Student: The target is YmaF, from Eubacteriales: MNPHIHEYKIDSKTSKGHKHKVKGYTDSMLGINSFHIHFFYGVSSYSNHTHYFSGFTGFPIKTANGHVHKIEDILETNNLHEHLLSGYTYEDIAYINRPKLKGAFI

The starting antibody Fv, numbered sequentially along each chain, is: VH: EVQLVESGGGLVQPGGSLRLSCAASGFSFRSYIMSWVRQAPGKGLEWVSLISKFSSVTYYADSVKGRFTISRDNSKNTLYLQMNSLRAEDTAVYYCAREKRPPIPNDQEVWGQGTLVTVSS VL: DIQMTQSPSSLSASVGDRVTITCQASQDINNRLNWYQQKPGKAPKLLIYDATSLQTGVPSRFSGSGSGTDFTFTISSLQPEDIATYYCQQYGNLPWTFGQGTKVEIK

Tutor: All structures and binding effects here are predicted by computation rather than measured.

Student: What does heavy-chain K53→L, in CDR-H2, do?

Tutor: It is predicted to impair binding. Lysine forms a salt bridge with target D73 and a hydrogen bond to the backbone of target S54. Leucine still rests against D73 but can make neither bond, which probably explains the loss.

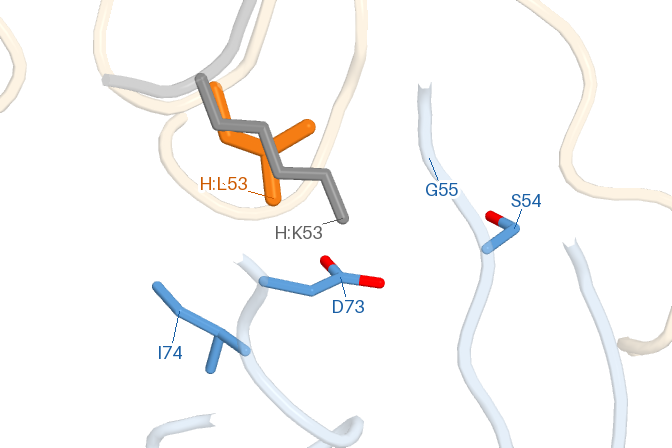
Heavy-chain K53→L near target S54 and D73, with the old side chain gray, the new one orange and target residues blue. In every panel, a dashed line is a polar contact in that particular model; the text goes by what most predictions agree on, which may be fewer bonds.

Student: And heavy-chain Y59→N with light-chain R32→K?

Tutor: The pair ranks worse than the parent. In CDR-L1, lysine keeps arginine's salt bridge to target D27. In CDR-H2, tyrosine reaches the target's F35 backbone, I37 and F59, whereas the shorter asparagine holds none of them. That is the likelier cost, though the mutations are not separated.

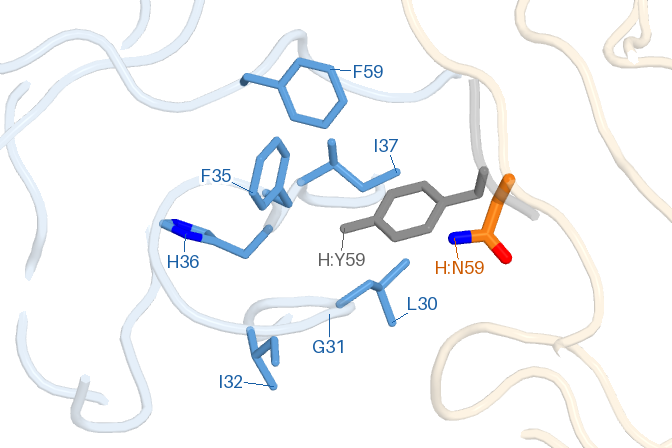
Heavy-chain Y59→N near target F35, I37 and F59.

Student: What about heavy-chain K53→N and P103→G?

Tutor: Together they rank about level with the parent. Asparagine trades lysine's bonds for a hydrogen bond to target D73. In CDR-H3, glycine gives up proline's packing on target Y41 and S54, but neighboring heavy-chain P102 and I104 gain contacts with S54. Gains and losses may cancel.

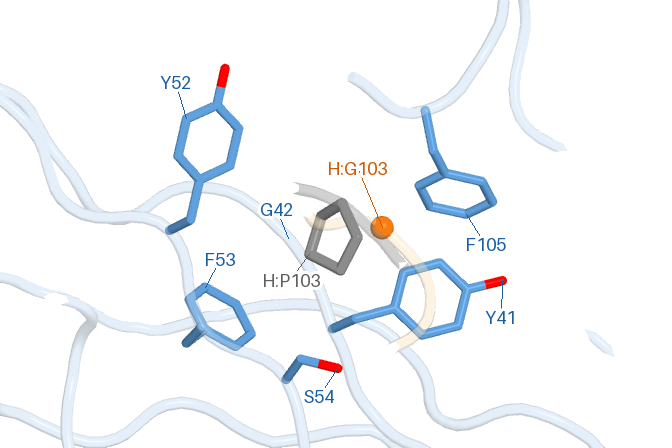
Heavy-chain P103→G near target Y41, Y52 and S54.

Student: How does heavy-chain L50→F fare?

Tutor: It is predicted to be tolerated, with no real gain, so the parent stays. The larger CDR-H2 side chain keeps target F56 and adds I37, but heavy-chain Y59 loses its packing on target I37 and F59. Hydrophobic contact seems merely redistributed.

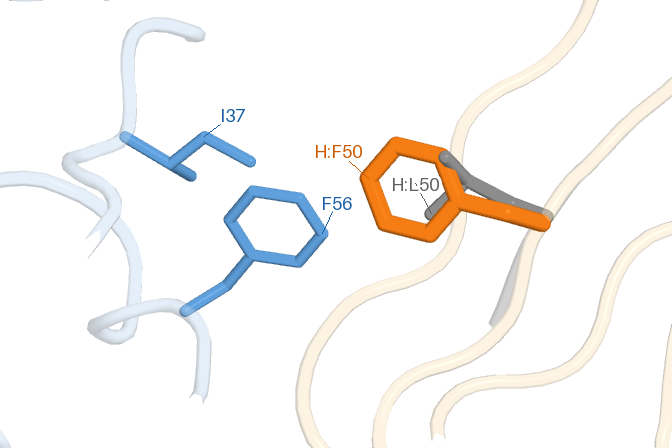
Heavy-chain L50→F near target I37 and F56.

Student: What happens with heavy-chain V57→F and P105→D?

Tutor: They are predicted to be severely damaging. In the parent, the valine fits against target I37, G58 and F59, and the proline against target Y52. The variant has no reliable docked structure, so crowding by the ring or a misplaced charge are only guesses.

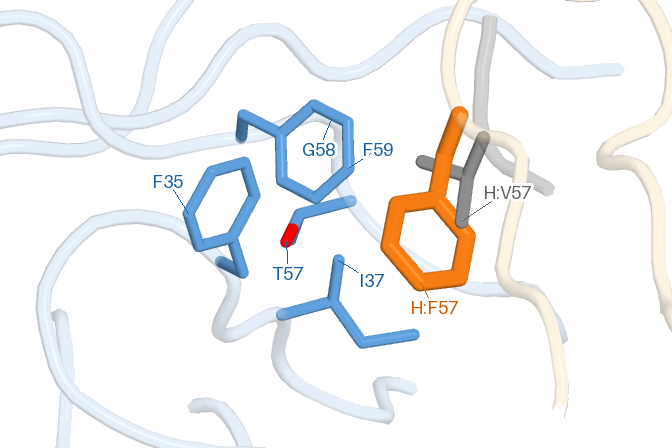
Heavy-chain V57→F near target I37, G58 and F59.

Student: And heavy-chain K53→N with I104→V?

Tutor: This design underperforms in silico. Asparagine again hydrogen-bonds to target D73 without a salt bridge. Isoleucine spans target Y52 and E76, while the shorter valine touches only Y52. Heavy-chain Y59 also loses its backbone hydrogen bond. Either mutation could be responsible.

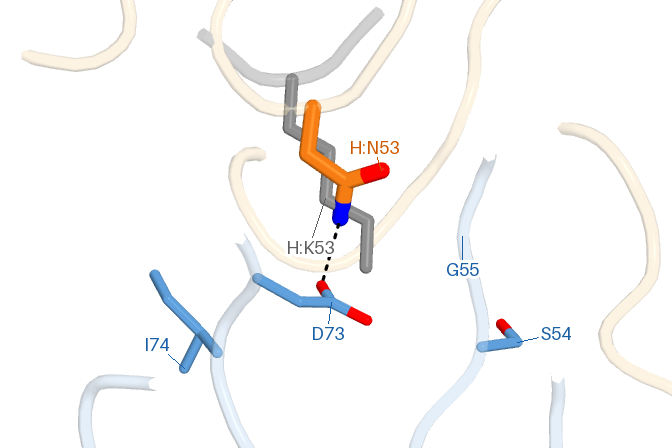
Heavy-chain K53→N near target S54 and D73.

Student: What about light-chain G92→T and L94→P, in CDR-L3?

Tutor: They are predicted to weaken binding. Threonine gains a backbone hydrogen bond with target G31, where glycine only grazed L30. Proline, however, loses leucine's packing on target I37 and restricts the loop, which may outweigh the new bond.

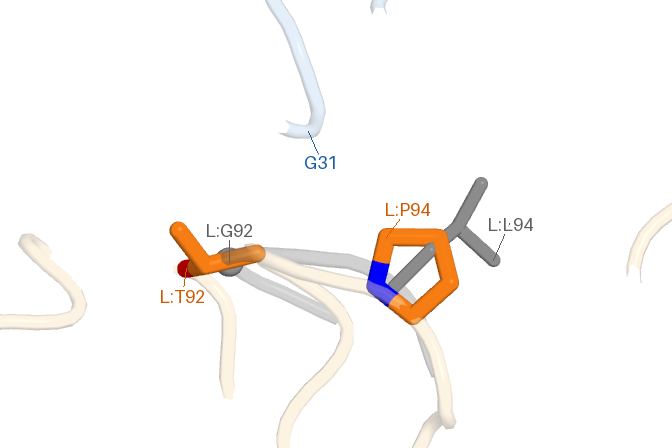
Light-chain G92→T and L94→P near target G31, with the old binder overlaid on the new pose.

Student: What does heavy-chain P103→G do alone?

Tutor: It is predicted to improve binding and becomes the parent. Glycine only brushes target Y41 and Y52, but the heavy-chain P102 backbone now hydrogen-bonds to target S54, and heavy-chain I104 packs there too. Flexibility probably lets the neighbors settle. This also suggests that K53→N offset the benefit earlier.

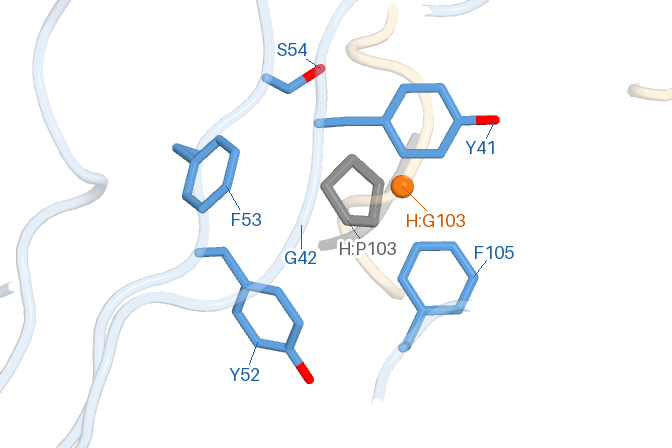
Heavy-chain P103→G beside target Y41, Y52 and S54.

Student: How about heavy-chain E99→M and E109→Q, in CDR-H3?

Tutor: The pair outperforms the parent in silico and is carried forward. Neither glutamate has a lasting target contact. Methionine packs against target F56, F105 and I106, and glutamine against I106. The pose shifts, and heavy-chain S35, V37 and A97 also meet I106, the end of the target's tail. Removing the charges plausibly makes room for this hydrophobic tail, though neither mutation can be credited alone.

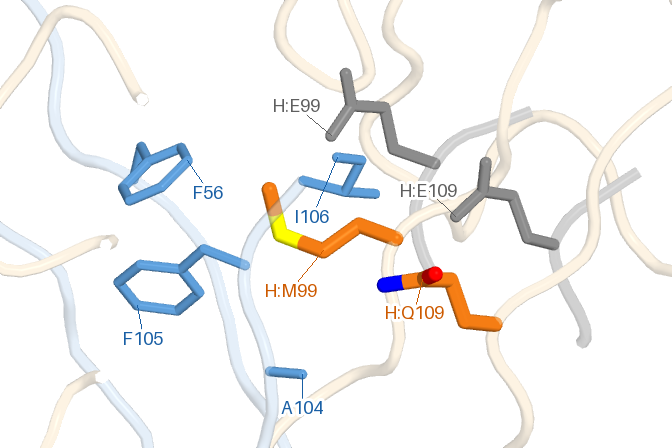
Heavy-chain E99→M and E109→Q near target F56, F105 and I106.

Student: And heavy-chain S35→R with P102→R?

Tutor: That design is predicted to bind more weakly. R102 gains a salt bridge to target D27 but loses proline's contacts with target G103 and F105. In CDR-H1, R35 loses serine's hydrogen bond to the target I106 backbone. The new salt bridge apparently cannot repay a looser hold on the tail.

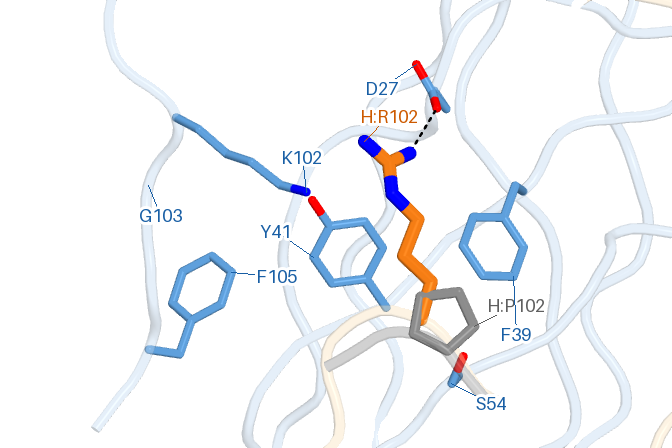
Heavy-chain P102→R near target D27, F39, G103 and F105.

Student: What comes of heavy-chain F54→H and R98→I?

Tutor: They rank worse. In CDR-H2, phenylalanine lies across target E72, D73 and I74, and the smaller, more polar histidine loses D73. Arginine's faint contact with target I106 disappears, and heavy-chain P102 slips off the tail. Either mutation may contribute.

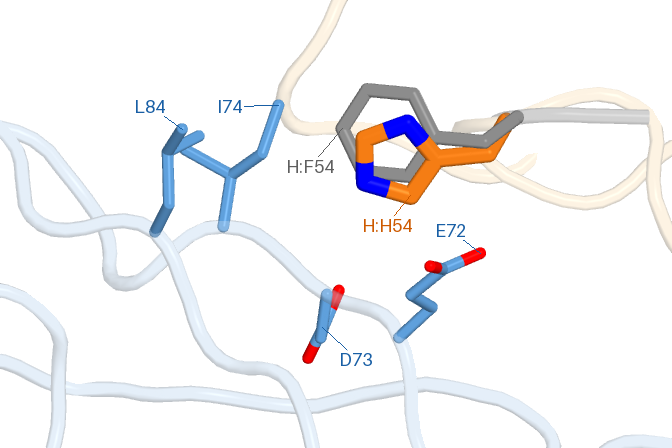
Heavy-chain F54→H near target E72, D73 and I74.

Student: And heavy-chain F54→N with light-chain N93→S?

Tutor: These are predicted to impair binding greatly. Asparagine merely skims target E72, and serine loses the hydrogen bond to the target G31 backbone. The pose moves, and several contacts with target I106 vanish. Both replacements of heavy-chain F54 suggest a large hydrophobic ring suits that site, but neither is tested alone.

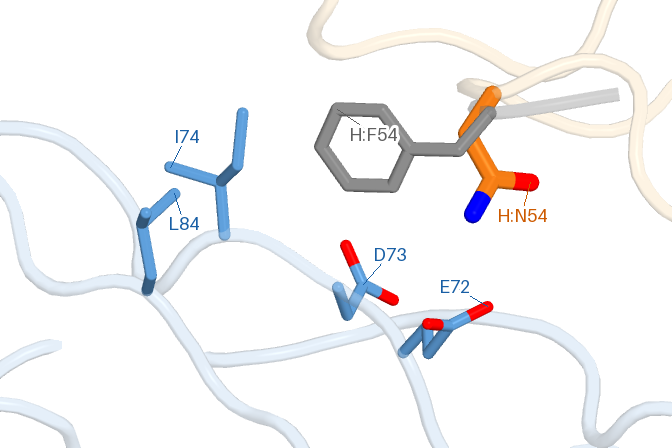
Heavy-chain F54→N near target E72, D73 and I74.

Student: What about heavy-chain V57→D and light-chain G92→R?

Tutor: They rank far worse. The parent's valine sits on the hydrophobic patch around target I37 and F59, and the glycine's backbone hydrogen-bonds to target R98. Aspartate could suit that patch poorly, and arginine could repel R98, but without a dependable pose the contacts cannot settle it.

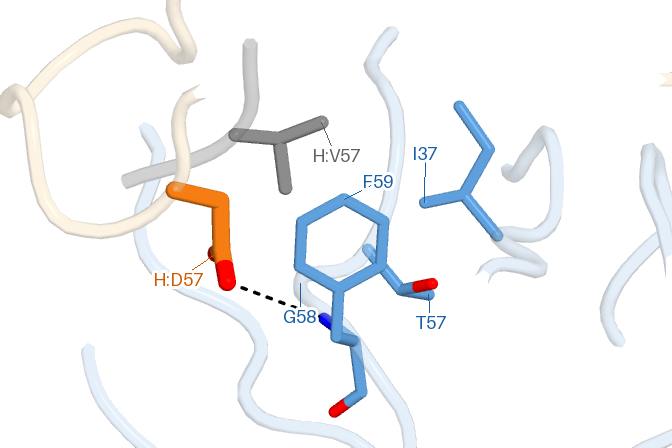
Heavy-chain V57→D near target I37, G58 and F59.

Student: How does light-chain N34→F do?

Tutor: It is predicted to be damaging. This CDR-L1 asparagine touches target A104 and hydrogen-bonds to the F105 backbone. Phenylalanine does neither, the pose shifts, and heavy-chain contacts with target I106 are lost. Even a hydrophobic tail seems to need a polar partner for its backbone.

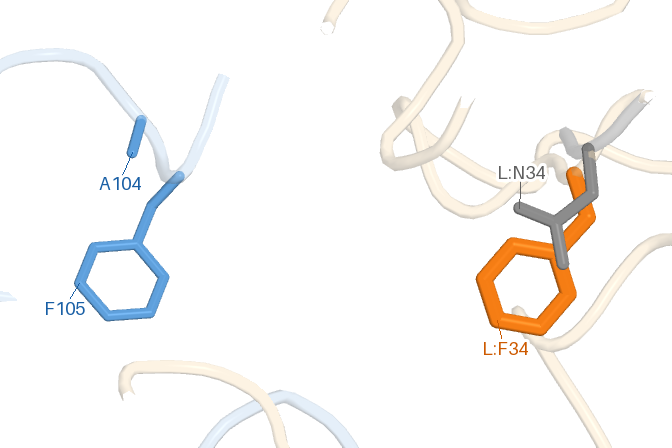
Light-chain N34→F near target A104 and F105.

Student: And heavy-chain Y59→H with P102→A?

Tutor: The variant is predicted to bind much more weakly. Histidine keeps target F35 but loses F59. Alanine touches target Y41 and bonds to S54 through its backbone, but gives up proline's packing on target F39, G103 and F105. Light-chain contacts with target R98 also fade. Lost packing at both sites may add up.

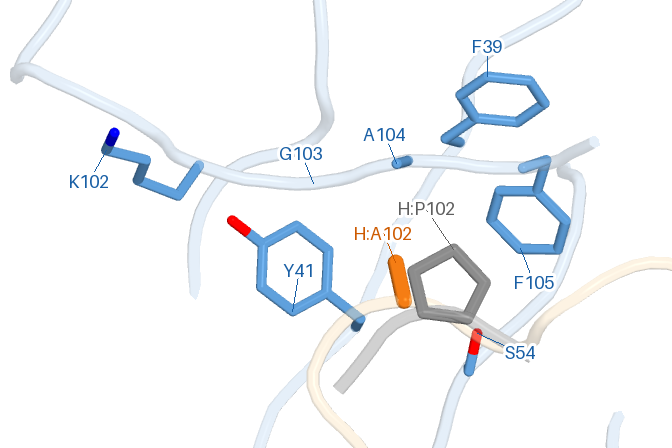
Heavy-chain P102→A near target F39, Y41, S54 and F105.

Student: What about heavy-chain S31→R and light-chain Y91→F?

Tutor: They are predicted to be advantageous and are kept. In CDR-H1, serine hardly reaches target I74 and E76. Arginine packs on both, forms salt bridges with target E76 and E82, and hydrogen-bonds to T77 and the L75 backbone. Phenylalanine keeps target A104 and F105 but loses L101 and tyrosine's hydrogen bond to the G103 backbone. Arginine on an acidic patch is the likelier source of the gain, though it is not isolated.

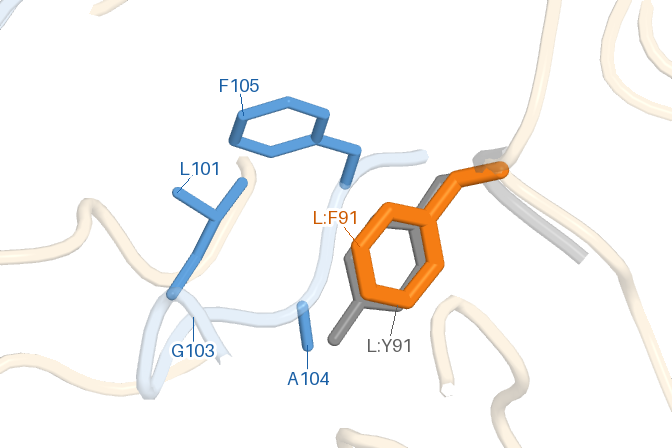
Light-chain Y91→F near target L101, G103, A104 and F105.

Student: Which design is best overall?

Tutor: This one, carrying heavy-chain S31→R, E99→M, P103→G and E109→Q with light-chain Y91→F. It ranks far better than the start, with a confidently predicted interface: VH: EVQLVESGGGLVQPGGSLRLSCAASGFSFRRYIMSWVRQAPGKGLEWVSLISKFSSVTYYADSVKGRFTISRDNSKNTLYLQMNSLRAEDTAVYYCARMKRPGIPNDQQVWGQGTLVTVSS VL: DIQMTQSPSSLSASVGDRVTITCQASQDINNRLNWYQQKPGKAPKLLIYDATSLQTGVPSRFSGSGSGTDFTFTISSLQPEDIATYYCQQFGNLPWTFGQGTKVEIK

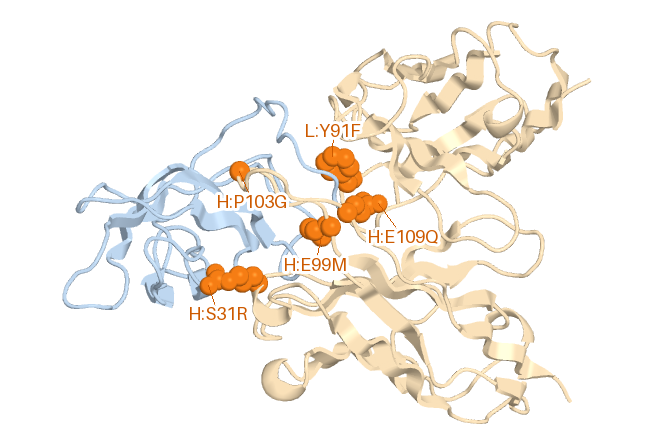
The final complex, with the target pale blue, the binder pale orange and side chains that differ from the start as orange spheres.

Student: So what does this target want from a binder?

Tutor: The predictions favor positive side chains at heavy-chain 30, 31, 53 and 101, facing target D73, E76 and E82, and at light-chain 32, facing target D27. They favor hydrophobic packing from heavy-chain F54, V57, Y59, P102 and I104 and light-chain L94, with a flexible glycine at heavy-chain 103.

For the target's tail, A104 to I106, they favor an uncharged pocket between the chains, lined by heavy-chain M99 and Q109 and light-chain F91, with small polar heavy-chain S35 and light-chain N34 bonding its backbone. The target sequence may be only one domain, so that tail could differ in the full protein.

They disfavor removing the charge at heavy-chain 53, shrinking the packing residues, and putting bulk where the tail's backbone is held. Most of these preferences come from paired mutations, so individual contributions remain inferences.